A phenylalanine, next to a methionine where a loop meets a strand, marks the site on our target, a bacterial protein with a thiamine-binding protein domain. Every structure and outcome here is computed, and none has been tested by experiment.

The target's sequence is: MAMVAVSISPIGTGETSVSHFVAEAERVLARYPALNYRLDPMFTTIEGDLSTIFAAIQEMHEALVAMGAKRLSTVIKIDDRRDVHHSMDEKVAAVLAKLNGEGASEWE

The starting binder, a 66-residue helical miniprotein, is: SESVLERAARLYREGELEKMSDDELFALRDELMDAFLEYLWDGDPRVEDARFQLRQIMAEIIRNNQ

Folding the sequences together gives this model.
């Protein structure tokens, strides 16, 4: 499982509004029900299978080009935490700590 | 020393983002994205401040490239 921040920036469109591009990116992501995402006008956070995330990002590029973008500048930041516990495991650990009579630790 | 979030917030308050080159803006965005993802994974309350500053930096990049 990976968490990704992606920014796809159309270059040289002559427009100051990016709302059309953001709406199209959401339409693409809606076709990927296995991905959890939070859309923002300037970037999107996606959580899920990394190969599926890459497929979605590639499809976003194609959609924006079809809408008239001629150059895209894309930044992808991937945080793939395979060597640490998942957030669910942290929640279970905190529950177990409370059951053992330990003071509540901050949930992380 | 000043975190990247603190630096981004200061540059925004001081009206300096509009004076930065694209290379400087890209570097700031890249570094703040790393911090944002760390905050998001850790449930750090600074995550929303980082999201706001990323939005401002990215808006400036778009304006410069229109």
């Amino acid at each position: 499982m990976a968490m990704v921040a992606v920014s796809i920036s159309p270059i040289g469109t002559g427009e100051t509004s990016v709302s059309h591009f953001v709406a199209e990116a959401e339409r693409v992501l809606a076709r990927y029900p296995a991905l959890n995402y939070r859309l923002d006008p300037m970037f999107t956070t996606i959580e899920g299978d990394l190969s599926t995330i890459f497929a979605a990002i590639q499809e976003m590029h194609e959609a924006l080009v079809a809408m008239g973008a001629k150059r895209l500048s894309t930044v992808i930041k991937i945080d793939d935490r395979r060597d640490v516990h998942h957030s669910m495991d942290e929640k279970v650990a905190a529950v177990l700590a409370k059951l053992n009579g330990e003071g509540a630790s901050e949930w992380e | 020393s000043e975190s990247v979030l603190e630096r981004a917030a200061r540059l925004y308050r001081e009206g300096e983002l509009e004076k930065m080159s694209d290379d400087e803006l890209f570097a700031l965005r890249d570094e703040l994205m790393d911090a944002f993802l760390e905050y998001l994974w850790d449930g750090d309350p600074r995550v929303e401040d980082a999201r706001f500053q990323l939005r401002q930096i990215m808006a400036e990049i778009i304006r410069n490239n229109q």

This binder has no reliably predicted position on the target. Each design is compared with the parent sequence, meaning the best one so far, and every substitution is in the binder.

How does M58F/I62H compare with the start in predicted affinity? It is expected to outperform it. Both positions lie on helix 3, which now finds a defined place: F58 rests against the target's S7, M42 and F43, while H62 touches target M42 and hydrogen-bonds to target S9. An aromatic ring plausibly suits this greasy patch, though the substitutions share the credit. This becomes the parent sequence.

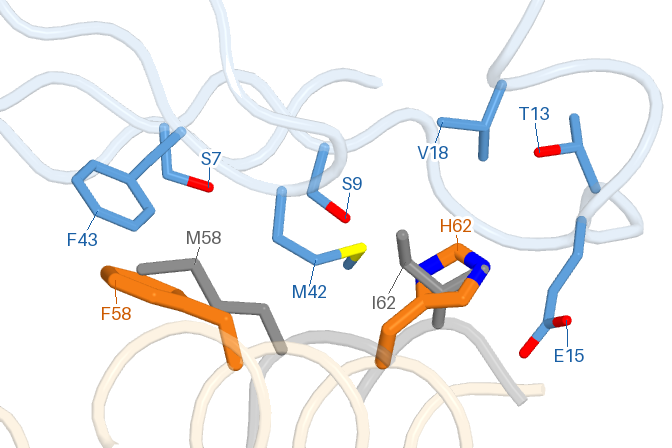
M58F/I62H near target S7, S9, M42 and F43, with old side chains gray, new ones orange and target residues blue. Each close-up shows one of several predicted models, with close polar atoms joined by dashes; a bond that most other predictions lack is treated as absent in the text.

Is R51W worth synthesizing, going by its predicted affinity? No, it is expected to bind worse. On helix 3, R51 forms a salt bridge with target D40 and a hydrogen bond with target T45, despite the like charge of target R38 nearby. Tryptophan still lies against the target's R38, D40 and F43 and reaches its L99, but makes neither polar link, which likely explains the loss.

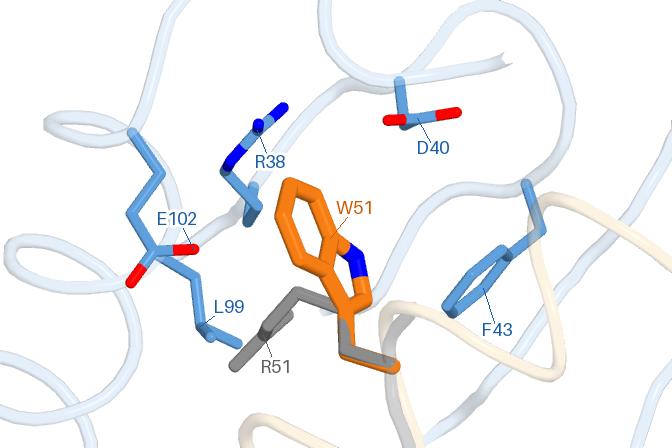
R51W beside target R38, D40, F43 and L99, with the old binder overlaid on the new pose.

Would L37E compromise the binder's hold? Yes, it is predicted to. L37, on helix 2, nestles among the target's M3, K77 and D79, and with glutamate the binder can no longer be placed reliably. Burying an acid beside target D79 is presumably costly.

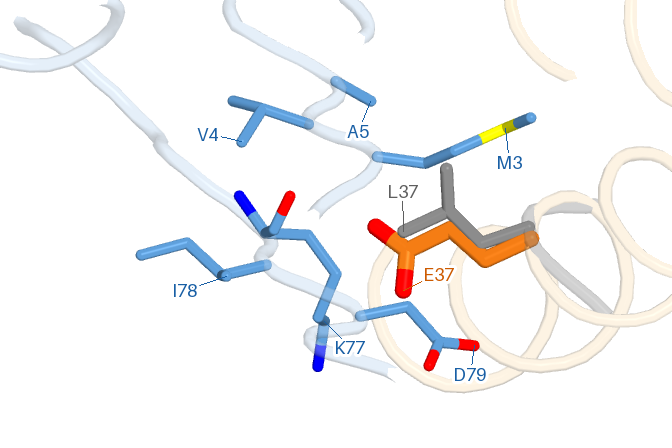
L37E overlaid on the earlier pose, near target M3, K77 and D79.

Would you expect D34E/L37R to loosen the hold? Yes, the predicted hold is much looser, with no dependable arrangement. The substitutions alter D34, a helix 2 residue salt-bridged to target K77, and again put a charge at 37. That charge is a suspect, but the two effects cannot be separated.

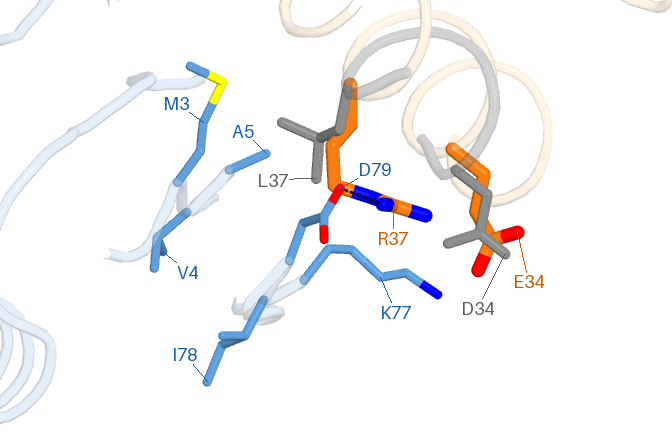
D34E/L37R near target M3, K77 and D79.

Where does L54K/A59I stand against the parent sequence? Its predicted affinity falls far short, and the docking becomes uncertain. On helix 3, L54 leans on target F43 and A59 grazes target M42. Lysine may bring charge to a nonpolar contact, isoleucine may crowd its neighbor, or both.

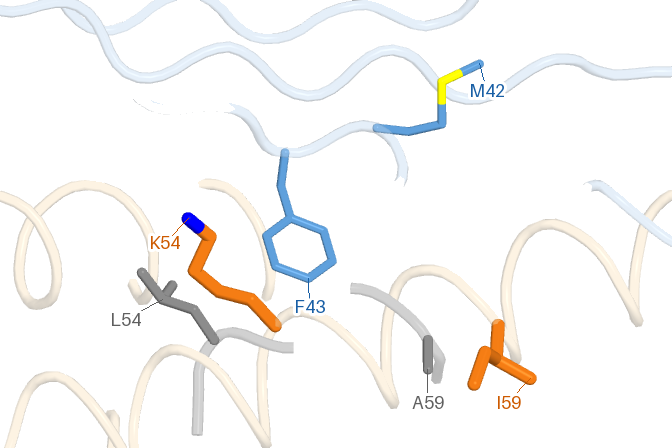
L54K/A59I beside target M42 and F43.

Does M33E merit making? No, it is predicted to bind less well. M33 stretches from helix 2 across the target's A5, V75 and K77, whereas glutamate keeps only the lysine. The binder's D30 gains a salt bridge to that lysine, which apparently cannot replace the hydrophobic cover.

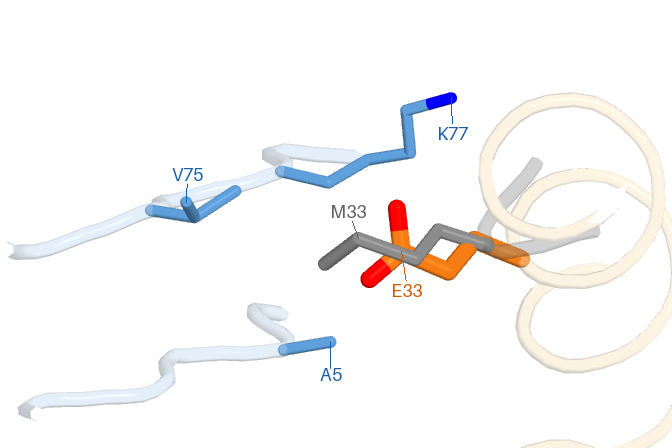
M33E beside target A5, V75 and K77.

Might D30E/D42E weaken the modelled grip? Unlikely; it is predicted to stay about the same. Both acids on helix 2 grow by one carbon and keep their roles, with 30 just brushing target K77 and 42 pairing with target R81. The parent sequence stays as it is.

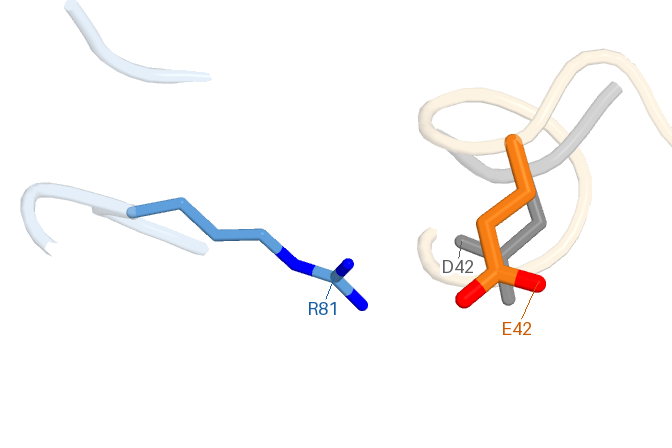
D42E beside target R81.

Should E48I/R51K slacken the hold? Yes, the model says it does. On helix 3, E48 gives up its salt bridge to target R38, and isoleucine meets the target's V95, E106 and W107 instead. Lysine at 51 lacks arginine's polar links, and the binder's W41 loses its hydrogen bond to the backbone of target D79. The new contacts seem a poor trade.

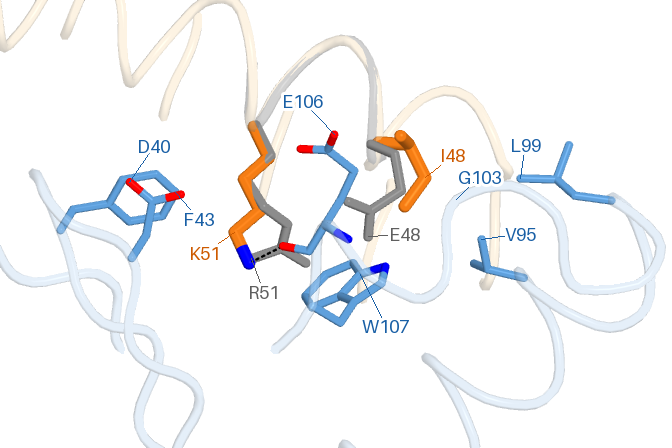
E48I/R51K near target D40, F43, V95, E106 and W107, with the old binder overlaid on the new pose.

How does L37I/R51E measure up? Its computed affinity falls short of the parent sequence. Isoleucine keeps leucine's partners, while E51 pairs with target R38 at the expense of the links to target D40 and T45. The binder's W41 again loses its backbone hydrogen bond. Relieving the like-charge encounter at 51 is evidently not enough, though either substitution could be responsible.

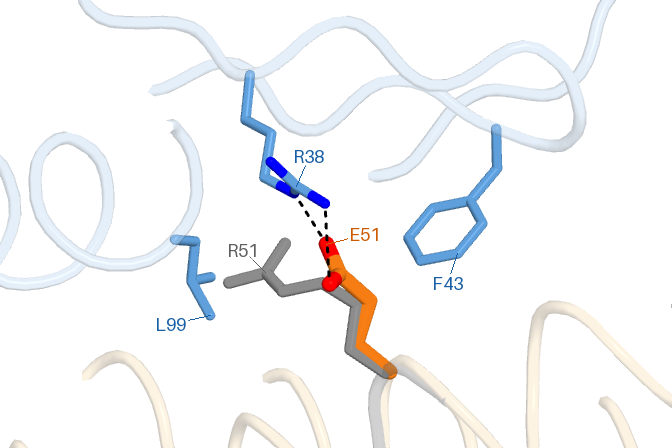
R51E beside target R38 and F43, with the old binder overlaid on the new pose.

Is E48Q worth ordering on the strength of its computed affinity? Probably not; predicted binding looks unchanged. Neutral glutamine only skims target R38, so the lost salt bridge appears to contribute little. We keep E48.

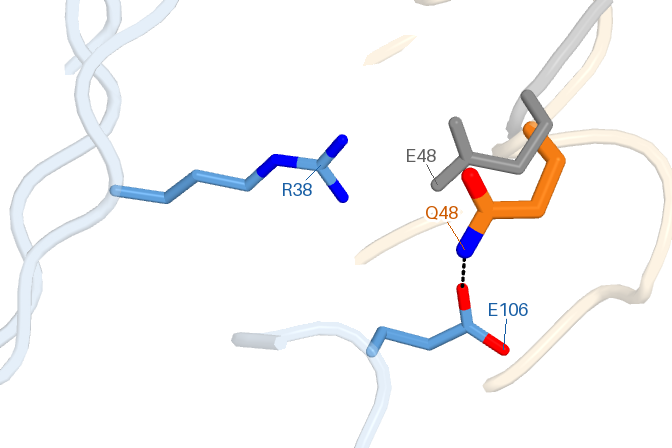
E48Q near target R38 and E106.

Would L37R/E48D put the hold at risk? Yes, it is predicted to be badly compromised, as no convincing complex forms. Aspartate shortens the acid facing target R38, and arginine displaces the leucine packed against target M3. Since removing the charge at 48 matters little, suspicion falls mainly on 37.

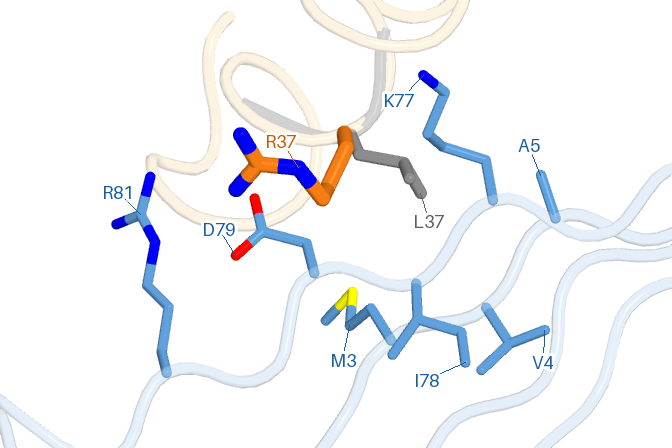
L37R overlaid on the earlier pose, near target M3, K77 and D79.

Do you expect F58V to loosen the grip? Yes, by a wide margin in the prediction, and the binder loses its defined position. Valine is hydrophobic too, but probably too short to span the target's S7, M42 and F43 as the ring does.

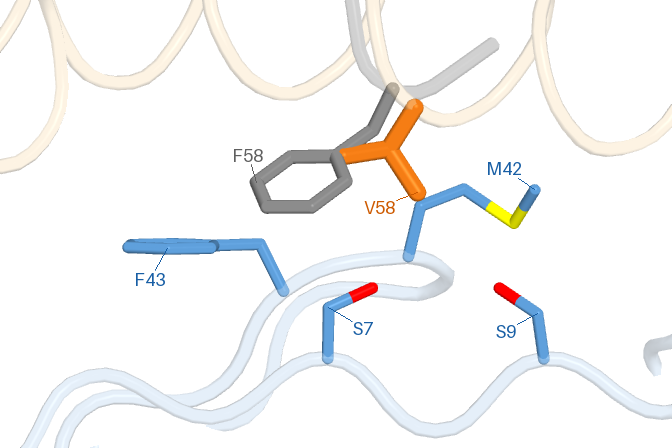
F58V beside target S7, M42 and F43.

How does D34A compare in computed affinity? It is predicted to beat the parent sequence. Alanine surrenders the salt bridge and hardly reaches target K77, while the binder's R55 gains contact with target M42. These contacts do not readily explain the gain; alanine's preference for helices may help. D34A is carried forward.

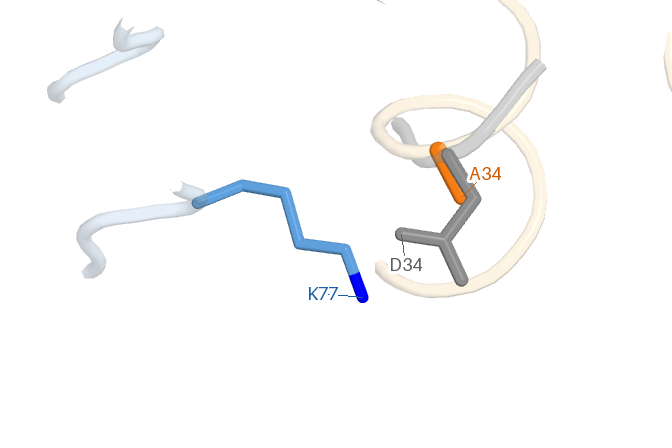
D34A beside target K77.

Is A59P/R63L a candidate for synthesis? No, it is predicted to bind far worse, and its placement is unresolved. In the parent sequence, A59 sits against target M42, while R63 has no lasting partner on the target. Proline cannot donate a backbone hydrogen bond and may distort helix 3 right beside F58, although leucine's part is unknown.

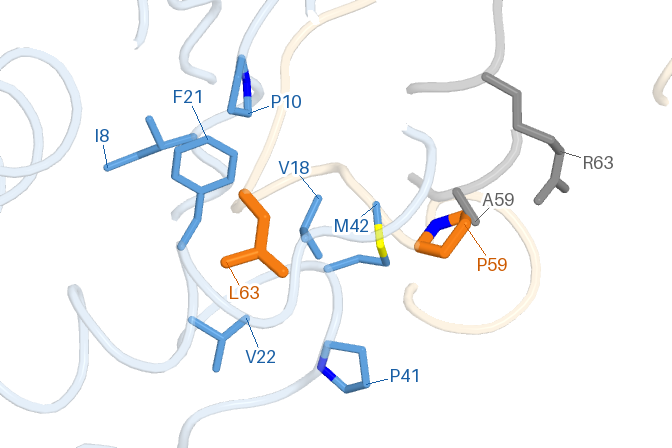
A59P/R63L overlaid on the earlier pose, near target P10, P41 and M42.

Would R29E undermine the hold? Yes, and the predicted loss is severe. R29, on helix 2, lies against target V75, and glutamate makes no persistent contact. The binder's M33 also leaves that valine, and its R55 and A59 leave target M42. Arginine's long side chain may help seat the whole binder.

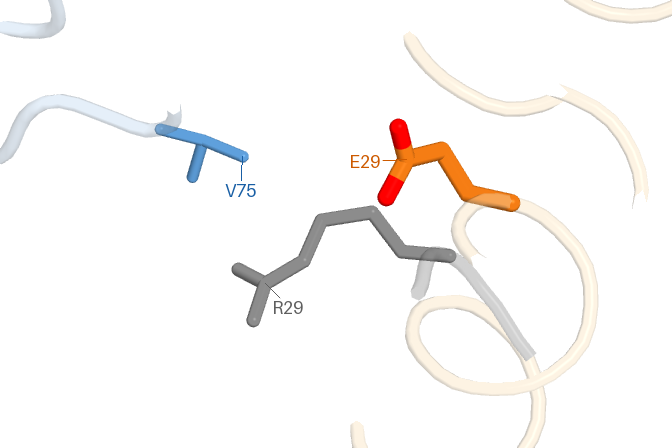
R29E beside target V75.

Would you expect F36L to loosen the hold? No, it is predicted to tighten it greatly. F36, on helix 2, touches the target's F43 and T45; leucine keeps only F43. Yet the binder's L40 now reaches target T45, and its L37 adds target V4 and I78. A smaller side chain seems to let helix 2 settle closer, outweighing losses along helix 3 that include H62's hydrogen bond. This becomes the parent sequence.

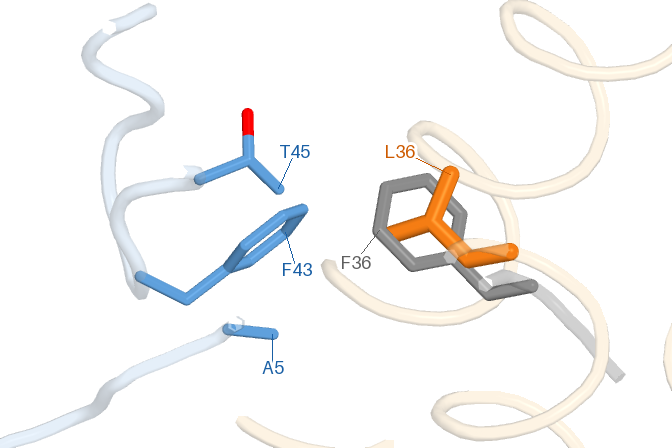
F36L beside target A5, F43 and T45.

How does L36M/E48K fare against it? Its predicted affinity falls far below. Methionine still touches target F43, but the binder's L37 slips off target I78, and K48 finds no stable partner. Lysine may be repelled by target R38, or methionine may fit less snugly; this design cannot tell us which.

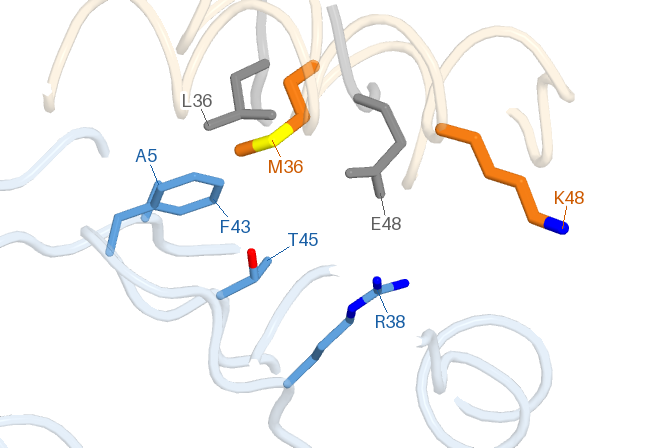
L36M/E48K near target R38, F43 and T45.

Is F58V/Q66H worth making? No, it is expected to bind much more weakly. At the binder's tail, histidine grazes target G14 just as glutamine does. Valine keeps target M42 but loses target S7 and F43, making it the likelier cause, given its earlier showing alone.

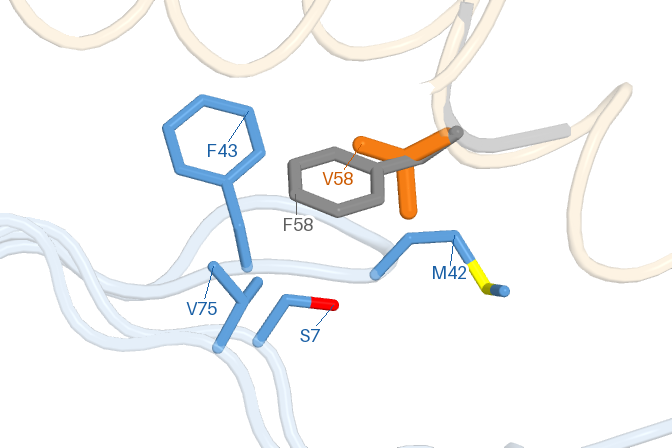
F58V beside target S7, M42 and F43.

The best design carries D34A/F36L/M58F/I62H, has a confidently modelled interface and is predicted to bind far better than the start: SESVLERAARLYREGELEKMSDDELFALRDELMAALLEYLWDGDPRVEDARFQLRQIFAEIHRNNQ

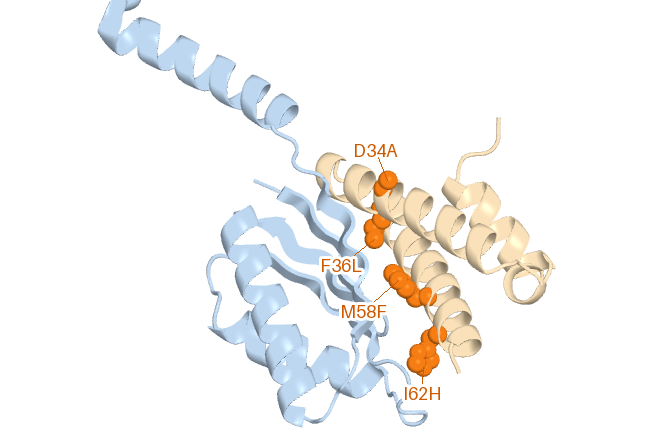
The final complex, with the target pale blue, the binder pale orange and the side chains that differ from the start as orange spheres.

So what does this target want? The predictions favor hydrophobic side chains of the right size on two binder helices: a large ring at 58 over target M42 and F43, leucine at 36 and 54 against the same phenylalanine, and M33 and L37 across the strands bearing target A5 and K77. In the model, L40 covers target M3 and T45, W41 hydrogen-bonds to target D79, and H62 rests on target T16 and M42, though none of these is tested alone.

The predictions also favor arginine at 29 against target V75 and at 51 between target D40 and T45, and alanine over aspartate at 34. The salt bridge from 48 appears optional, and either acid serves at 30 and 42. They weigh against charge at 33 or 37, an acid at 29, a small side chain at 58 and a bulky ring at 36, and, less certainly, against lysine at 48 or 54 and proline within helix 3.